# Substitutions at the helical face and loops of a phage tail assembly protein

The target, a phage tail assembly protein from Betaproteobacteria, poses a mixed chemical problem. Its helices offer leucine, methionine, valine and small alanine and glycine residues, which favor nonpolar contact. Acidic loops lie beside them, and stretches of backbone remain open to hydrogen bonding. A binder must therefore satisfy grease, charge and polar backbone within one small footprint. No binder described here was made or assayed; structures and binding effects alike are computed predictions.

Target sequence: MNQAATETITLDTPIVRGDQAIAEVTLRKPTAGELRGVSLTDLLQMNVDALSTVLPRVTTPTLTKHDIGTMDPADLVQLGGVFAGFLLPKGTLPDASRAE

Starting minibinder sequence: SSSADKLIKGLENYLEVIERAYERLAKEAKNGDDEKEEIKEFLEGTKSNLSELFEEVMKKKSFDEKSKKKIEKVFEKAMDVLQELEEKQ

This is the structural model for those sequences.
Amino acid sequence: MNQAATETITLDTPIVRGDQAIAEVTLRKPTAGELRGVSLTDLLQMNVDALSTVLPRVTTPTLTKHDIGTMDPADLVQLGGVFAGFLLPKGTLPDASRAE
Amino acid sequence: SSSADKLIKGLENYLEVIERAYERLAKEAKNGDDEKEEIKEFLEGTKSNLSELFEEVMKKKSFDEKSKKKIEKVFEKAMDVLQELEEKQ
Repeated sequence: MNQAATETITLDTPIVRGDQAIAEVTLRKPTAGELRGVSLTDLLQMNVDALSTVLPRVTTPTLTKHDIGTMDPADLVQLGGVFAGFLLPKGTLPDASRAE
Repeated sequence: SSSADKLIKGLENYLEVIERAYERLAKEAKNGDDEKEEIKEFLEGTKSNLSELFEEVMKKKSFDEKSKKKIEKVFEKAMDVLQELEEKQ
């Protein structure tokens, strides 16, 4: 019904930093300013370079560009899918949201 | 099963977003040829990125046969949807 402002994802392959491991990542909906410098088209195409630029801005704990470029691709698909859902919520489609 | 379910959900969310993006671009494309070319580039790039990502996922993860069939089916549906959208251009 209402889209959540955040979503927490458990990684299948935790991201290791020294002696610590990141096993859960929380994404939040980006602001317009947080999309600066990144093509919306590239984000919608799941372009890894574009995701590596934006995901650090909206993840907790903060993922680095290196983390995103080296993480398990299945986990990246999960993160990318959730992030893409924030960009085009169902309520922004013409006629579809009004028909409901 | 958990890993496969998460992947499938991500792909399904992504496909839904792509379909919504296409519908918006297609409405604008009725206004000119330049916009139709942008849609073709969008669809072609999306197919390329998904194909590469699918190959990386399947090389790196071992899934049981039931999960593998489900993942392949969702990926095939995504490619079929993209192909159908491309043919409408």

In the starting model, helix 1 of the binder placed S3 and K6 near target D12, L7 and L11 against V77, and Y14 against L44, Q45 and M46. Further along, V17 and R20 reached A84 and L88. Helix 2 brought F42 and N49 to the T41–Q45 stretch, L53 to M46 and V77, and E56, V57 and K60 to P73. In the loop after it, K61 paired with D12 and D72. This design was the first incumbent.

## 1. Mutant E16->M, I18->V, K60->E

Two substitutions fell on helix 1: E16, which had no steady target contact, became M, and I18, which only grazed target L44, became V. On helix 2, K60, which had lain against P73, became E. The mutant was predicted to bind worse, and the incumbent stayed unchanged. The model gave no reliable placement for the new side chains. One possible reason is charge: K60->E put a negative group close to the target's acidic D72.

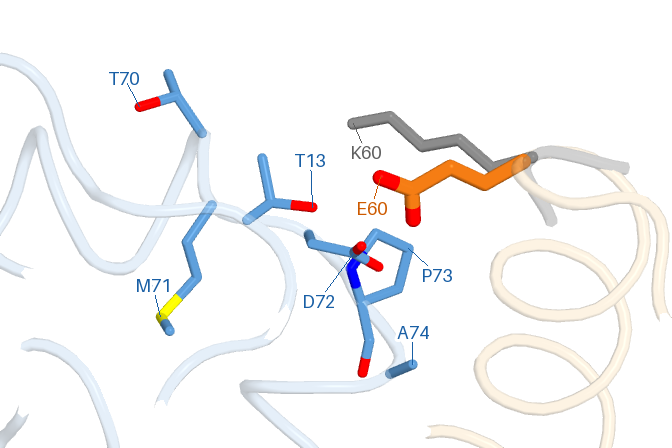
Close-up of K60->E laid onto the earlier design's pose, with the old side chain gray, the new one orange and target residues including D72, P73 and A74 blue. Each close-up shows one of several predicted models, with close polar atoms joined by dashes; the description keeps to bonds found in a majority of the models.

## 2. Mutant F42->W, K61->W

F42, on helix 2, had packed against target T41, L44 and Q45, and its backbone had hydrogen-bonded to Q45. K61, in the following loop, had formed salt bridges with D12 and D72. Both became W. The modelled interaction got much weaker, so neither substitution was kept. No trustworthy pose emerged from which to read new contacts, but K61->W removed a positive charge facing two acids, which probably cost something.

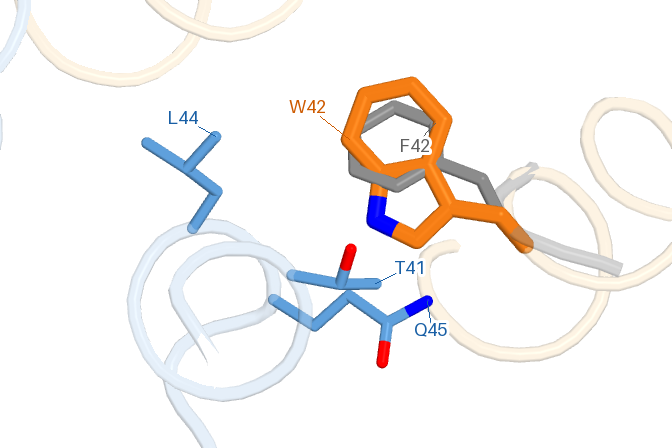
Close-up of F42->W laid onto the earlier design's pose, with target T41, L44 and Q45.

## 3. Mutant K6->R, V17->T

Both substitutions lay on helix 1. K6 had bridged to target D12, hydrogen-bonded to the backbone of T10 and rested on Q78; V17 had packed on A84 and L88. This mutant was predicted to bind better and became the incumbent, carrying R6 and T17 forward. R6 kept the D12 salt bridge and the Q78 contact but lost the bond to T10, while T17 held A84 and L88 and added G85. Elsewhere, L7 gained A74 and Y14 gained G81. Arginine likely served at position 6 because it preserved the positive charge opposite D12.

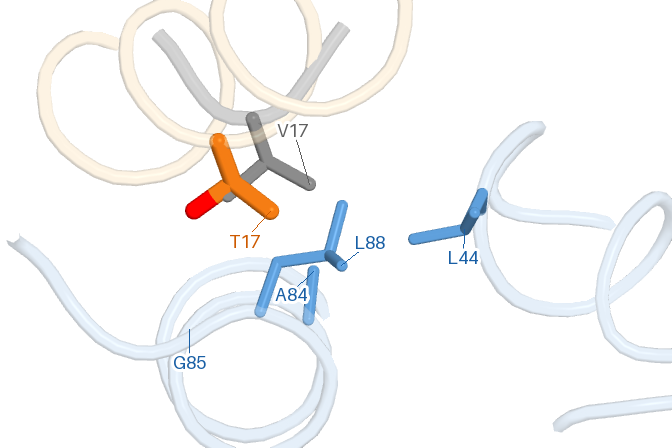
Close-up of V17->T, with target L44, A84, G85 and L88.

## 4. Mutant S3->P, N13->G, T46->A

S3, near the start of helix 1, had hydrogen-bonded to target D12 and packed on it. N13, on the same helix, had no steady contact, and T46, on helix 2, only brushed Q45. They became P, G and A. Together they were predicted to impair binding, and the incumbent stood. P3 still touched D12 but without the hydrogen bond, A46 settled on Q45, and Y14 lost its contact with A84. The missing polar group at position 3 may have contributed, since proline's side chain cannot hydrogen-bond to an acid.

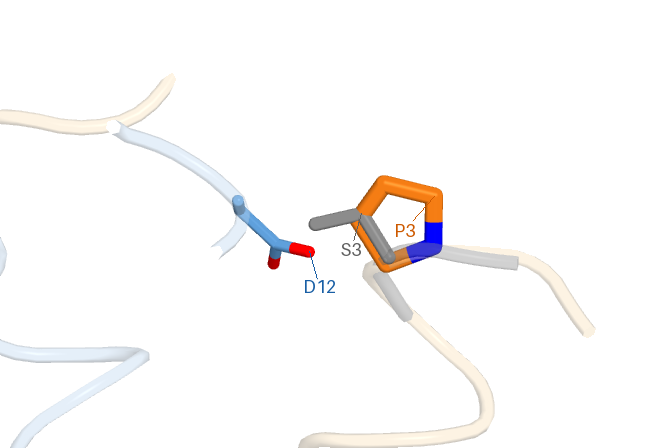
Close-up of S3->P, with target D12.

## 5. Mutant R6->Y, K61->A

R6, on helix 1, had bridged to target D12 and packed on Q78. K61, in the loop after helix 2, had bridged to D72 and packed on D72 and A74. R6 became Y and K61 became A. Predicted affinity was far lower, and both substitutions were dropped. The pose was too uncertain to assign new contacts. The pair did remove two positive charges from an acidic part of the target, a likely reason for the loss, though their separate shares are unknown.

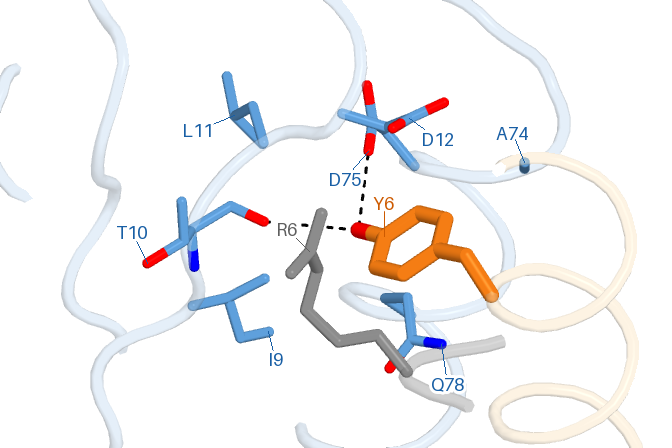
Close-up of R6->Y, with target residues including T10, D12, A74 and Q78.

## 6. Mutant Y14->F, E23->D

On helix 1, Y14 had used its side chain to hydrogen-bond to the backbone of target L44, and had packed on L44, M46, G81 and A84. E23, also on helix 1, touched nothing steadily. Y14 became F and E23 became D. The mutant was predicted to bind worse, leaving the incumbent in place. F14 packed on Q45 and M46 only, D23 stayed free of the target, and N13 picked up G81. Phenylalanine lacks tyrosine's hydroxyl, so the lost hydrogen bond was a plausible cause.

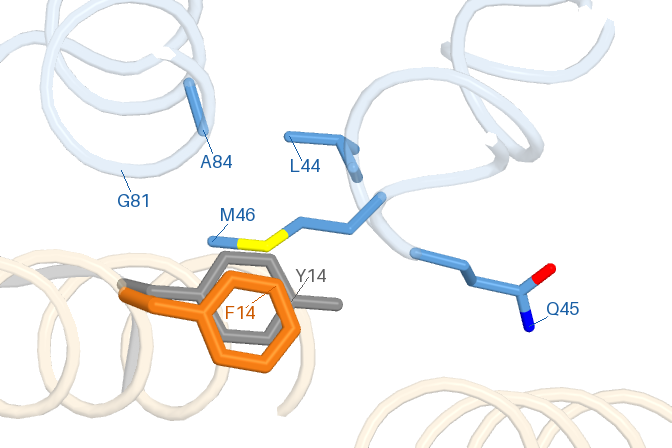
Close-up of Y14->F, with target L44, Q45, M46, G81 and A84.

## 7. Mutant Y14->E, E56->H

Position 14 was changed again, this time from Y to E, removing the same hydrogen bond to L44 and the same packing. On helix 2, E56, which had packed on target P73, became H. The pair was predicted to be strongly harmful, and the incumbent was retained. No dependable arrangement of the new residues was obtained. Glutamate's negative charge probably suited poorly a surface built largely from L44, M46, G81 and A84.

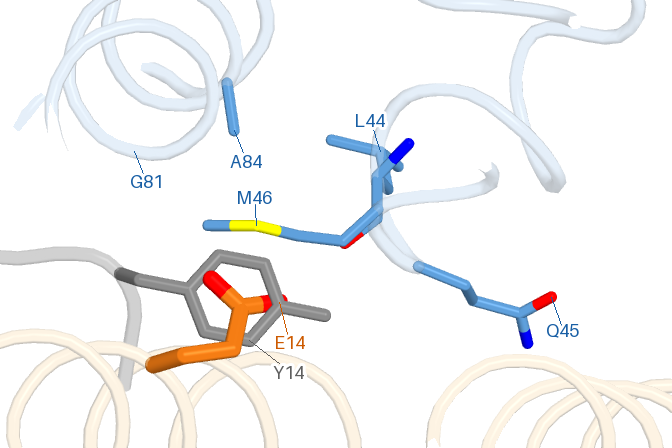
Close-up of Y14->E, with target L44, Q45, M46, G81 and A84.

## 8. Mutant G10->A, L50->M, E65->P

G10, on helix 1, had come only loosely near target Q78 and G81. L50, on helix 2, had grazed M46, and E65, on helix 3, had no steady contact. They became A, M and P. The modelled interaction got stronger, and all three substitutions joined the incumbent. A10 now packed on Q78, whereas M50 and P65 made no steady contact; L7 lost A74 and I18 lost L44. The methyl group added at position 10 may have helped by giving Q78 something to rest on, but the set was not separated.

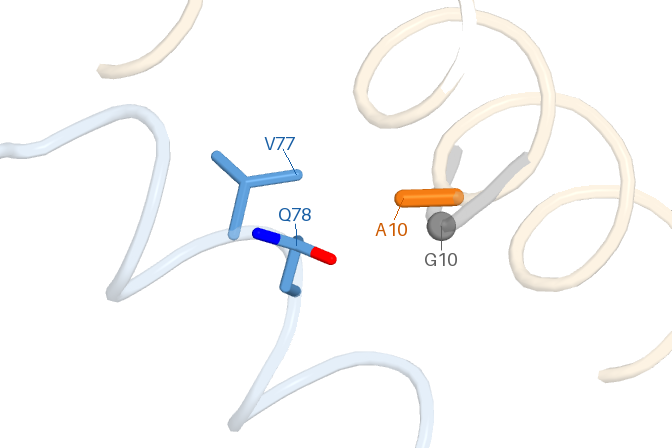
Close-up of G10->A, with target V77 and Q78.

## 9. Mutant L11->I, N13->G

L11 and N13 both sat on helix 1, and neither had a steady target contact in the incumbent. L11 became I, and N13 became G. The mutant was predicted to improve binding, and both changes were carried forward. I11 and G13 still made no steady contact, so the interface does not explain the gain. G13 had also been part of the weaker S3->P mutant, which shows that it was not harmful in every combination.

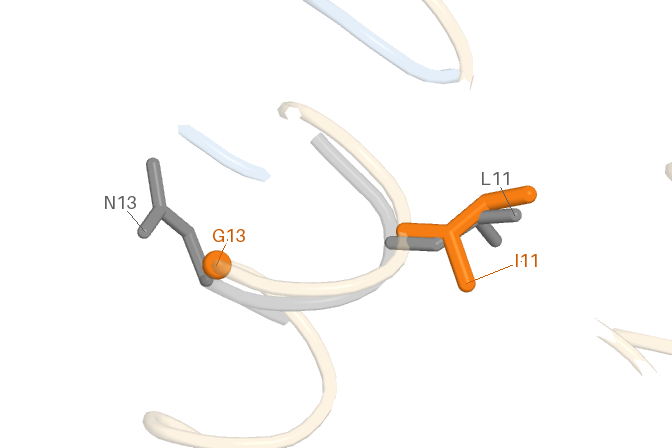
Close-up of L11->I and N13->G, with no target residue near enough to be drawn.

## 10. Mutant D5->E, R24->M, F63->Y

D5, on helix 1, and F63, in the loop between helices 2 and 3, had no steady contact. R24, toward the end of helix 1, had packed on target L88 and hydrogen-bonded to the backbone of P89. D5 became E, R24 became M and F63 became Y. Predicted affinity was higher, so the incumbent now also held E5, M24 and Y63. Yet M24 merely skimmed L88, Y63 just reached A74, E5 stayed free, and R20 lost a hydrogen bond to the backbone of L88. The visible contacts do not account for the improvement.

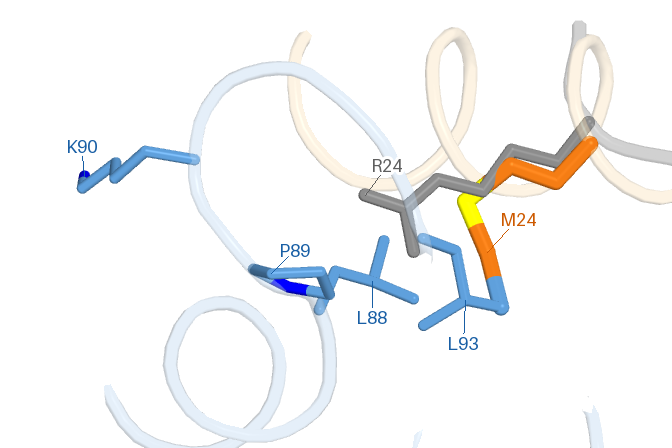
Close-up of R24->M, with target L88, P89, K90 and L93.

## 11. Mutant S3->G, Y14->F, K61->A

Three polar contacts were altered together: S3 to D12, Y14 to the backbone of L44, and K61 to D12 and D72. S3 became G, Y14 became F and K61 became A. The mutant was predicted to bind much worse, and the incumbent was kept. F14 still packed on L44, Q45, M46, G81 and A84, but G3 scarcely met D12 and A61 met nothing steadily. R20 regained its bond to the backbone of L88. Because the ring at position 14 stayed well packed, the loss of polar and charged partners was the likelier problem.

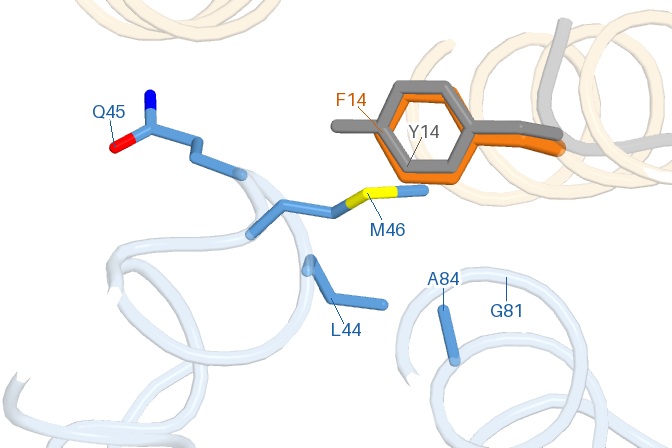
Close-up of Y14->F, with target L44, Q45, M46, G81 and A84.

## 12. Mutant R20->V, V57->T

R20, on helix 1, had packed on target L88 and hydrogen-bonded to the backbone of P89. V57, on helix 2, had packed on P73 and A74. R20 became V and V57 became T. The pair was predicted to be harmless: binding was about the same, and the incumbent was not replaced. V20 kept L88 but not the hydrogen bond, T57 held both of its neighbors, and M50 gained M46. Valine and threonine are similar in size, which may be why position 57 kept its contacts.

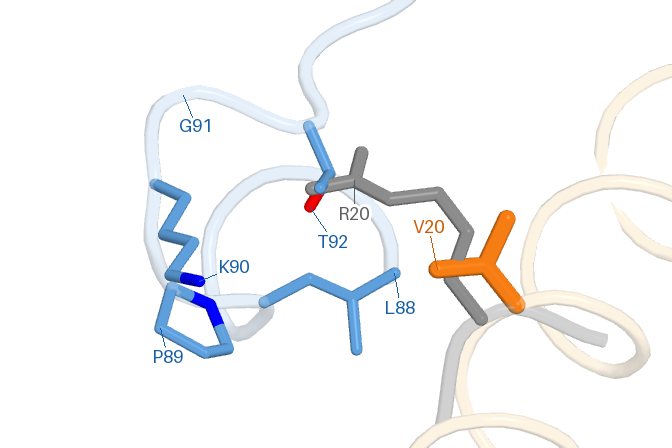
Close-up of R20->V, with target L88, P89, K90, G91 and T92.

## 13. Mutant A21->V, I71->V

A21, on helix 1, had packed on target L88, while I71, on helix 3, had no steady contact. Both became V. Predicted binding was essentially unchanged, so the incumbent remained. V21 touched L44 as well as L88, L7 gained A74, and V71 stayed away from the target. The larger nonpolar side chain evidently fitted the model at position 21, but its extra contact brought no clear predicted benefit.

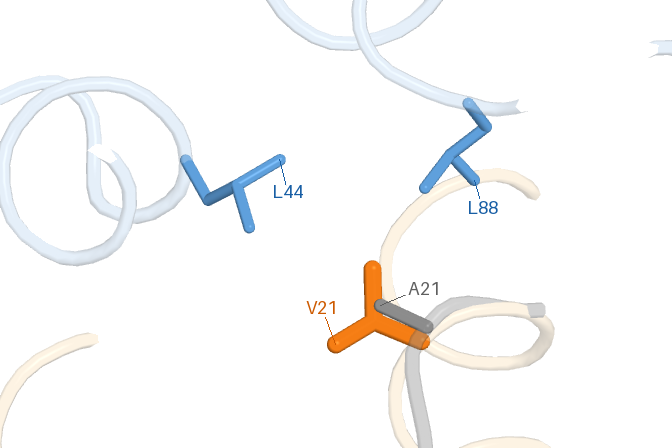
Close-up of A21->V, with target L44 and L88.

## 14. Mutant L53->M, E56->V, V57->F

All three substitutions lay on helix 2. L53 had packed on target M46 and V77, E56 on P73, and V57 on P73 and A74. They became M, V and F. The modelled interaction got far weaker, and none was adopted. M53 and V56 nevertheless kept their contacts, and F57 added V77. There were further gains, with L7 on A74, T46 hydrogen-bonded to Q45 and K60 bridged to D72, but Y14 lost G81 and A84 and K60 lost P73. The bulk of F57 may have disturbed the fit, although the three effects cannot be separated.

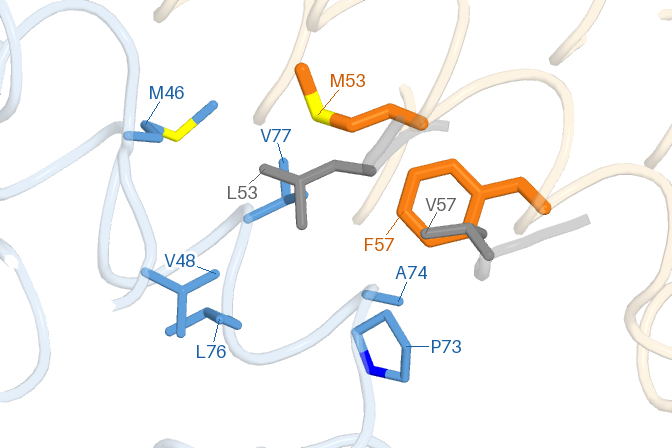
Close-up of V57->F and L53->M, with target residues including M46, P73, A74 and V77.

## 15. Mutant M24->L, G32->N

M24, on helix 1, had only lightly met target L88, and G32, in the loop between helices 1 and 2, had no steady contact. M24 became L and G32 became N. The prediction barely moved, and the incumbent was left as it was. L24 packed on P89 and T92, T17 gained G85, and N32 remained clear of the target. Leucine and methionine are both nonpolar and of similar size, which may explain the small effect.

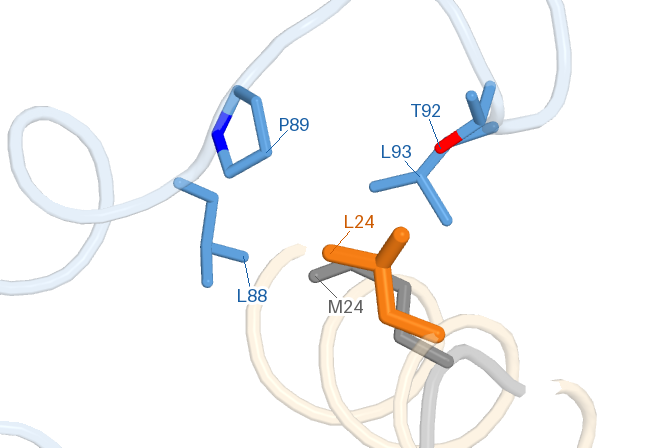
Close-up of M24->L, with target L88, P89, T92 and L93.

## 16. Mutant A21->S, E41->S, F42->N

A21, on helix 1, had packed on target L88. On helix 2, E41 had brushed Q45, and F42 had packed on L44 and Q45 while its backbone hydrogen-bonded to Q45. A21 and E41 became S, and F42 became N. The trio was predicted to impair binding severely, and the incumbent survived. S21 kept L88 and S41 lost its slight contact. N42 retained the backbone bond but packed on T41 instead; I18 gained L44 and M50 gained M46. Small, polar asparagine was probably a poor stand-in for a large nonpolar ring beside L44.

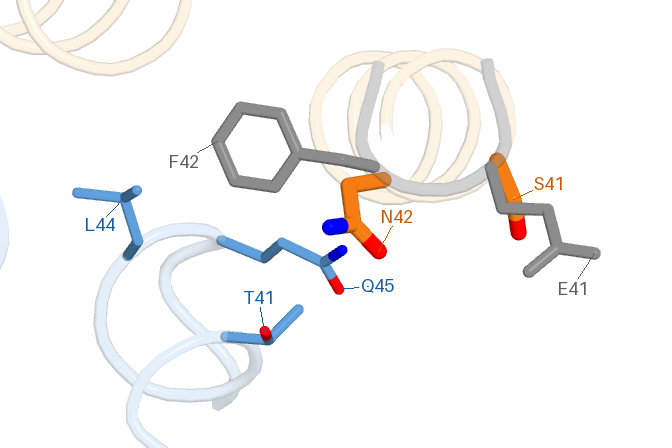
Close-up of F42->N and E41->S, with target T41, L44 and Q45.

## 17. Mutant Y14->L, L53->A, K60->I

Y14, on helix 1, had combined its hydrogen bond to the backbone of L44 with packing on M46, G81 and A84. On helix 2, L53 had packed on M46 and V77, and K60 on P73. They became L, A and I. Predicted affinity was much lower, and all three were discarded. The new contacts could not be placed with confidence. Leucine at position 14 is nonpolar but has no hydroxyl, so losing the hydrogen bond may again have mattered, alongside the other two changes.

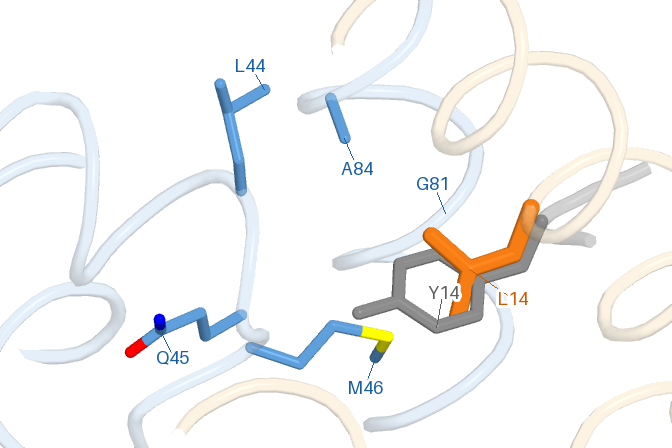
Close-up of Y14->L, with target L44, Q45, M46, G81 and A84.

## 18. Mutant R20->H, F42->L, N49->Q

R20, on helix 1, had packed on target L88 and hydrogen-bonded to the backbone of P89. On helix 2, F42 had packed on L44 and Q45, and N49 had hydrogen-bonded to the backbone of Q45. They became H, L and Q. The mutant was predicted to bind worse and did not displace the incumbent. H20 came only loosely near P89, K90 and G91. L42 kept its backbone bond but packed on T41, and Q49 touched Q45 without the hydrogen bond. T17 gained G85 and I18 gained L44. Leucine's smaller, nonaromatic side chain may have filled the site less well than phenylalanine.

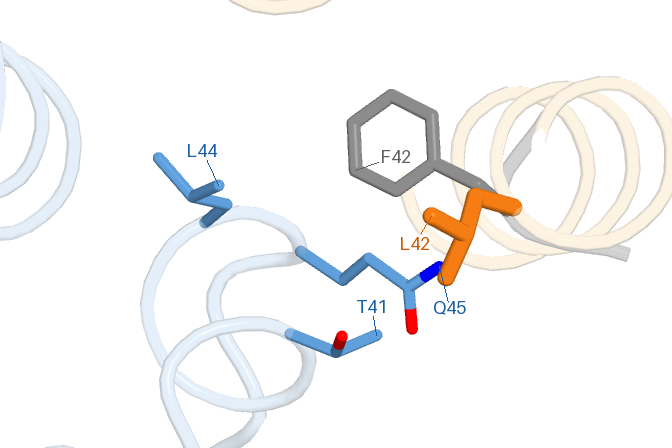
Close-up of F42->L, with target T41, L44 and Q45.

## 19. Mutant L7->V, R20->I

Both positions were on helix 1. L7 had packed on target V77, and R20 had held L88 and the backbone of P89. L7 became V and R20 became I. The pair was predicted to be very harmful, and the incumbent stayed in place. V7 met A74 rather than V77, I20 packed on L88 and L93, and R6 lost T10. Valine is shorter than leucine, which may explain the lost V77 contact, but the contacts alone do not explain so large a drop.

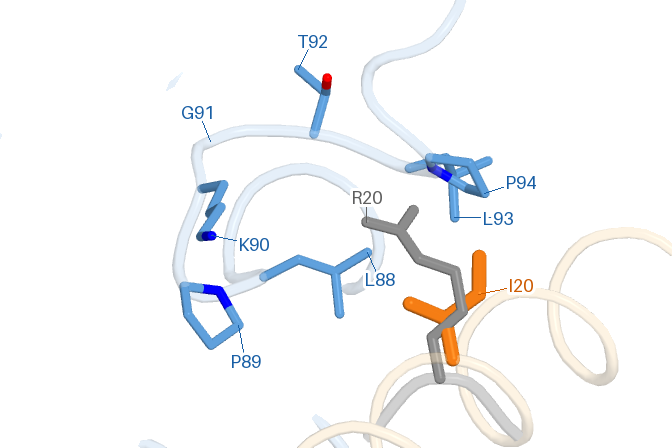
Close-up of R20->I, with target residues including L88, P89, K90 and L93.

## The best design and what the target favored

The overall best was the mutant that introduced E5, M24 and Y63, on top of R6, A10, I11, G13, T17, M50 and P65. It was predicted to bind far better than the starting design.

Final sequence: SSSAERLIKAIEGYLETIERAYEMLAKEAKNGDDEKEEIKEFLEGTKSNMSELFEEVMKKKSYDPKSKKKIEKVFEKAMDVLQELEEKQ

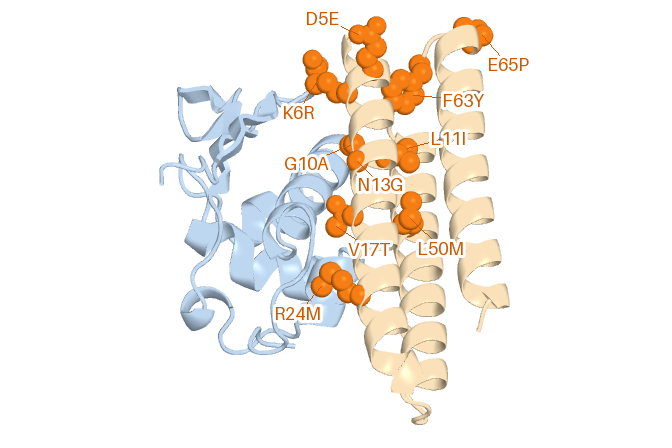
The whole final complex, with the target pale blue, the binder pale orange and the side chains that differ from the start shown as orange spheres.

The predictions favored a binder that matched each part of this mixed surface. Y14 appeared central: it joined aromatic packing on M46, G81 and A84 to a side-chain hydrogen bond with the backbone of L44. Every mutant with F, E or L there was predicted to bind worse, though always with other changes present. F42 called for a large nonpolar ring beside L44 and Q45; W, N and L all appeared in weaker mutants.

Near D12 and D72, the predictions favored positive charge at positions 6 and 61 and a small hydrogen-bonding side chain at position 3. Arginine served at position 6, whereas mutants that lost charge at position 61 fared much worse. N49 is best kept for its bond to the backbone of Q45, on the evidence of a single combined mutant.

Nonpolar L7 and L53 suited V77, and V57 suited P73 and A74. Threonine was tolerated at position 57, but phenylalanine came with a large predicted loss. E56 and K60 are also safer left alone, since every mutant that altered them was weaker, though never by that change alone. A small alanine at position 10 fitted beside Q78.

The edge near L88 was more forgiving. M or L was acceptable at position 24, and V at positions 20 and 21, while H and I at position 20 occurred only in weaker combinations. Above all, the predictions advise against removing positive charge near the acids, giving up Y14's hydrogen bond, or replacing F42. Added contacts alone were not a reliable guide: some mutants gained them and were still predicted to bind worse.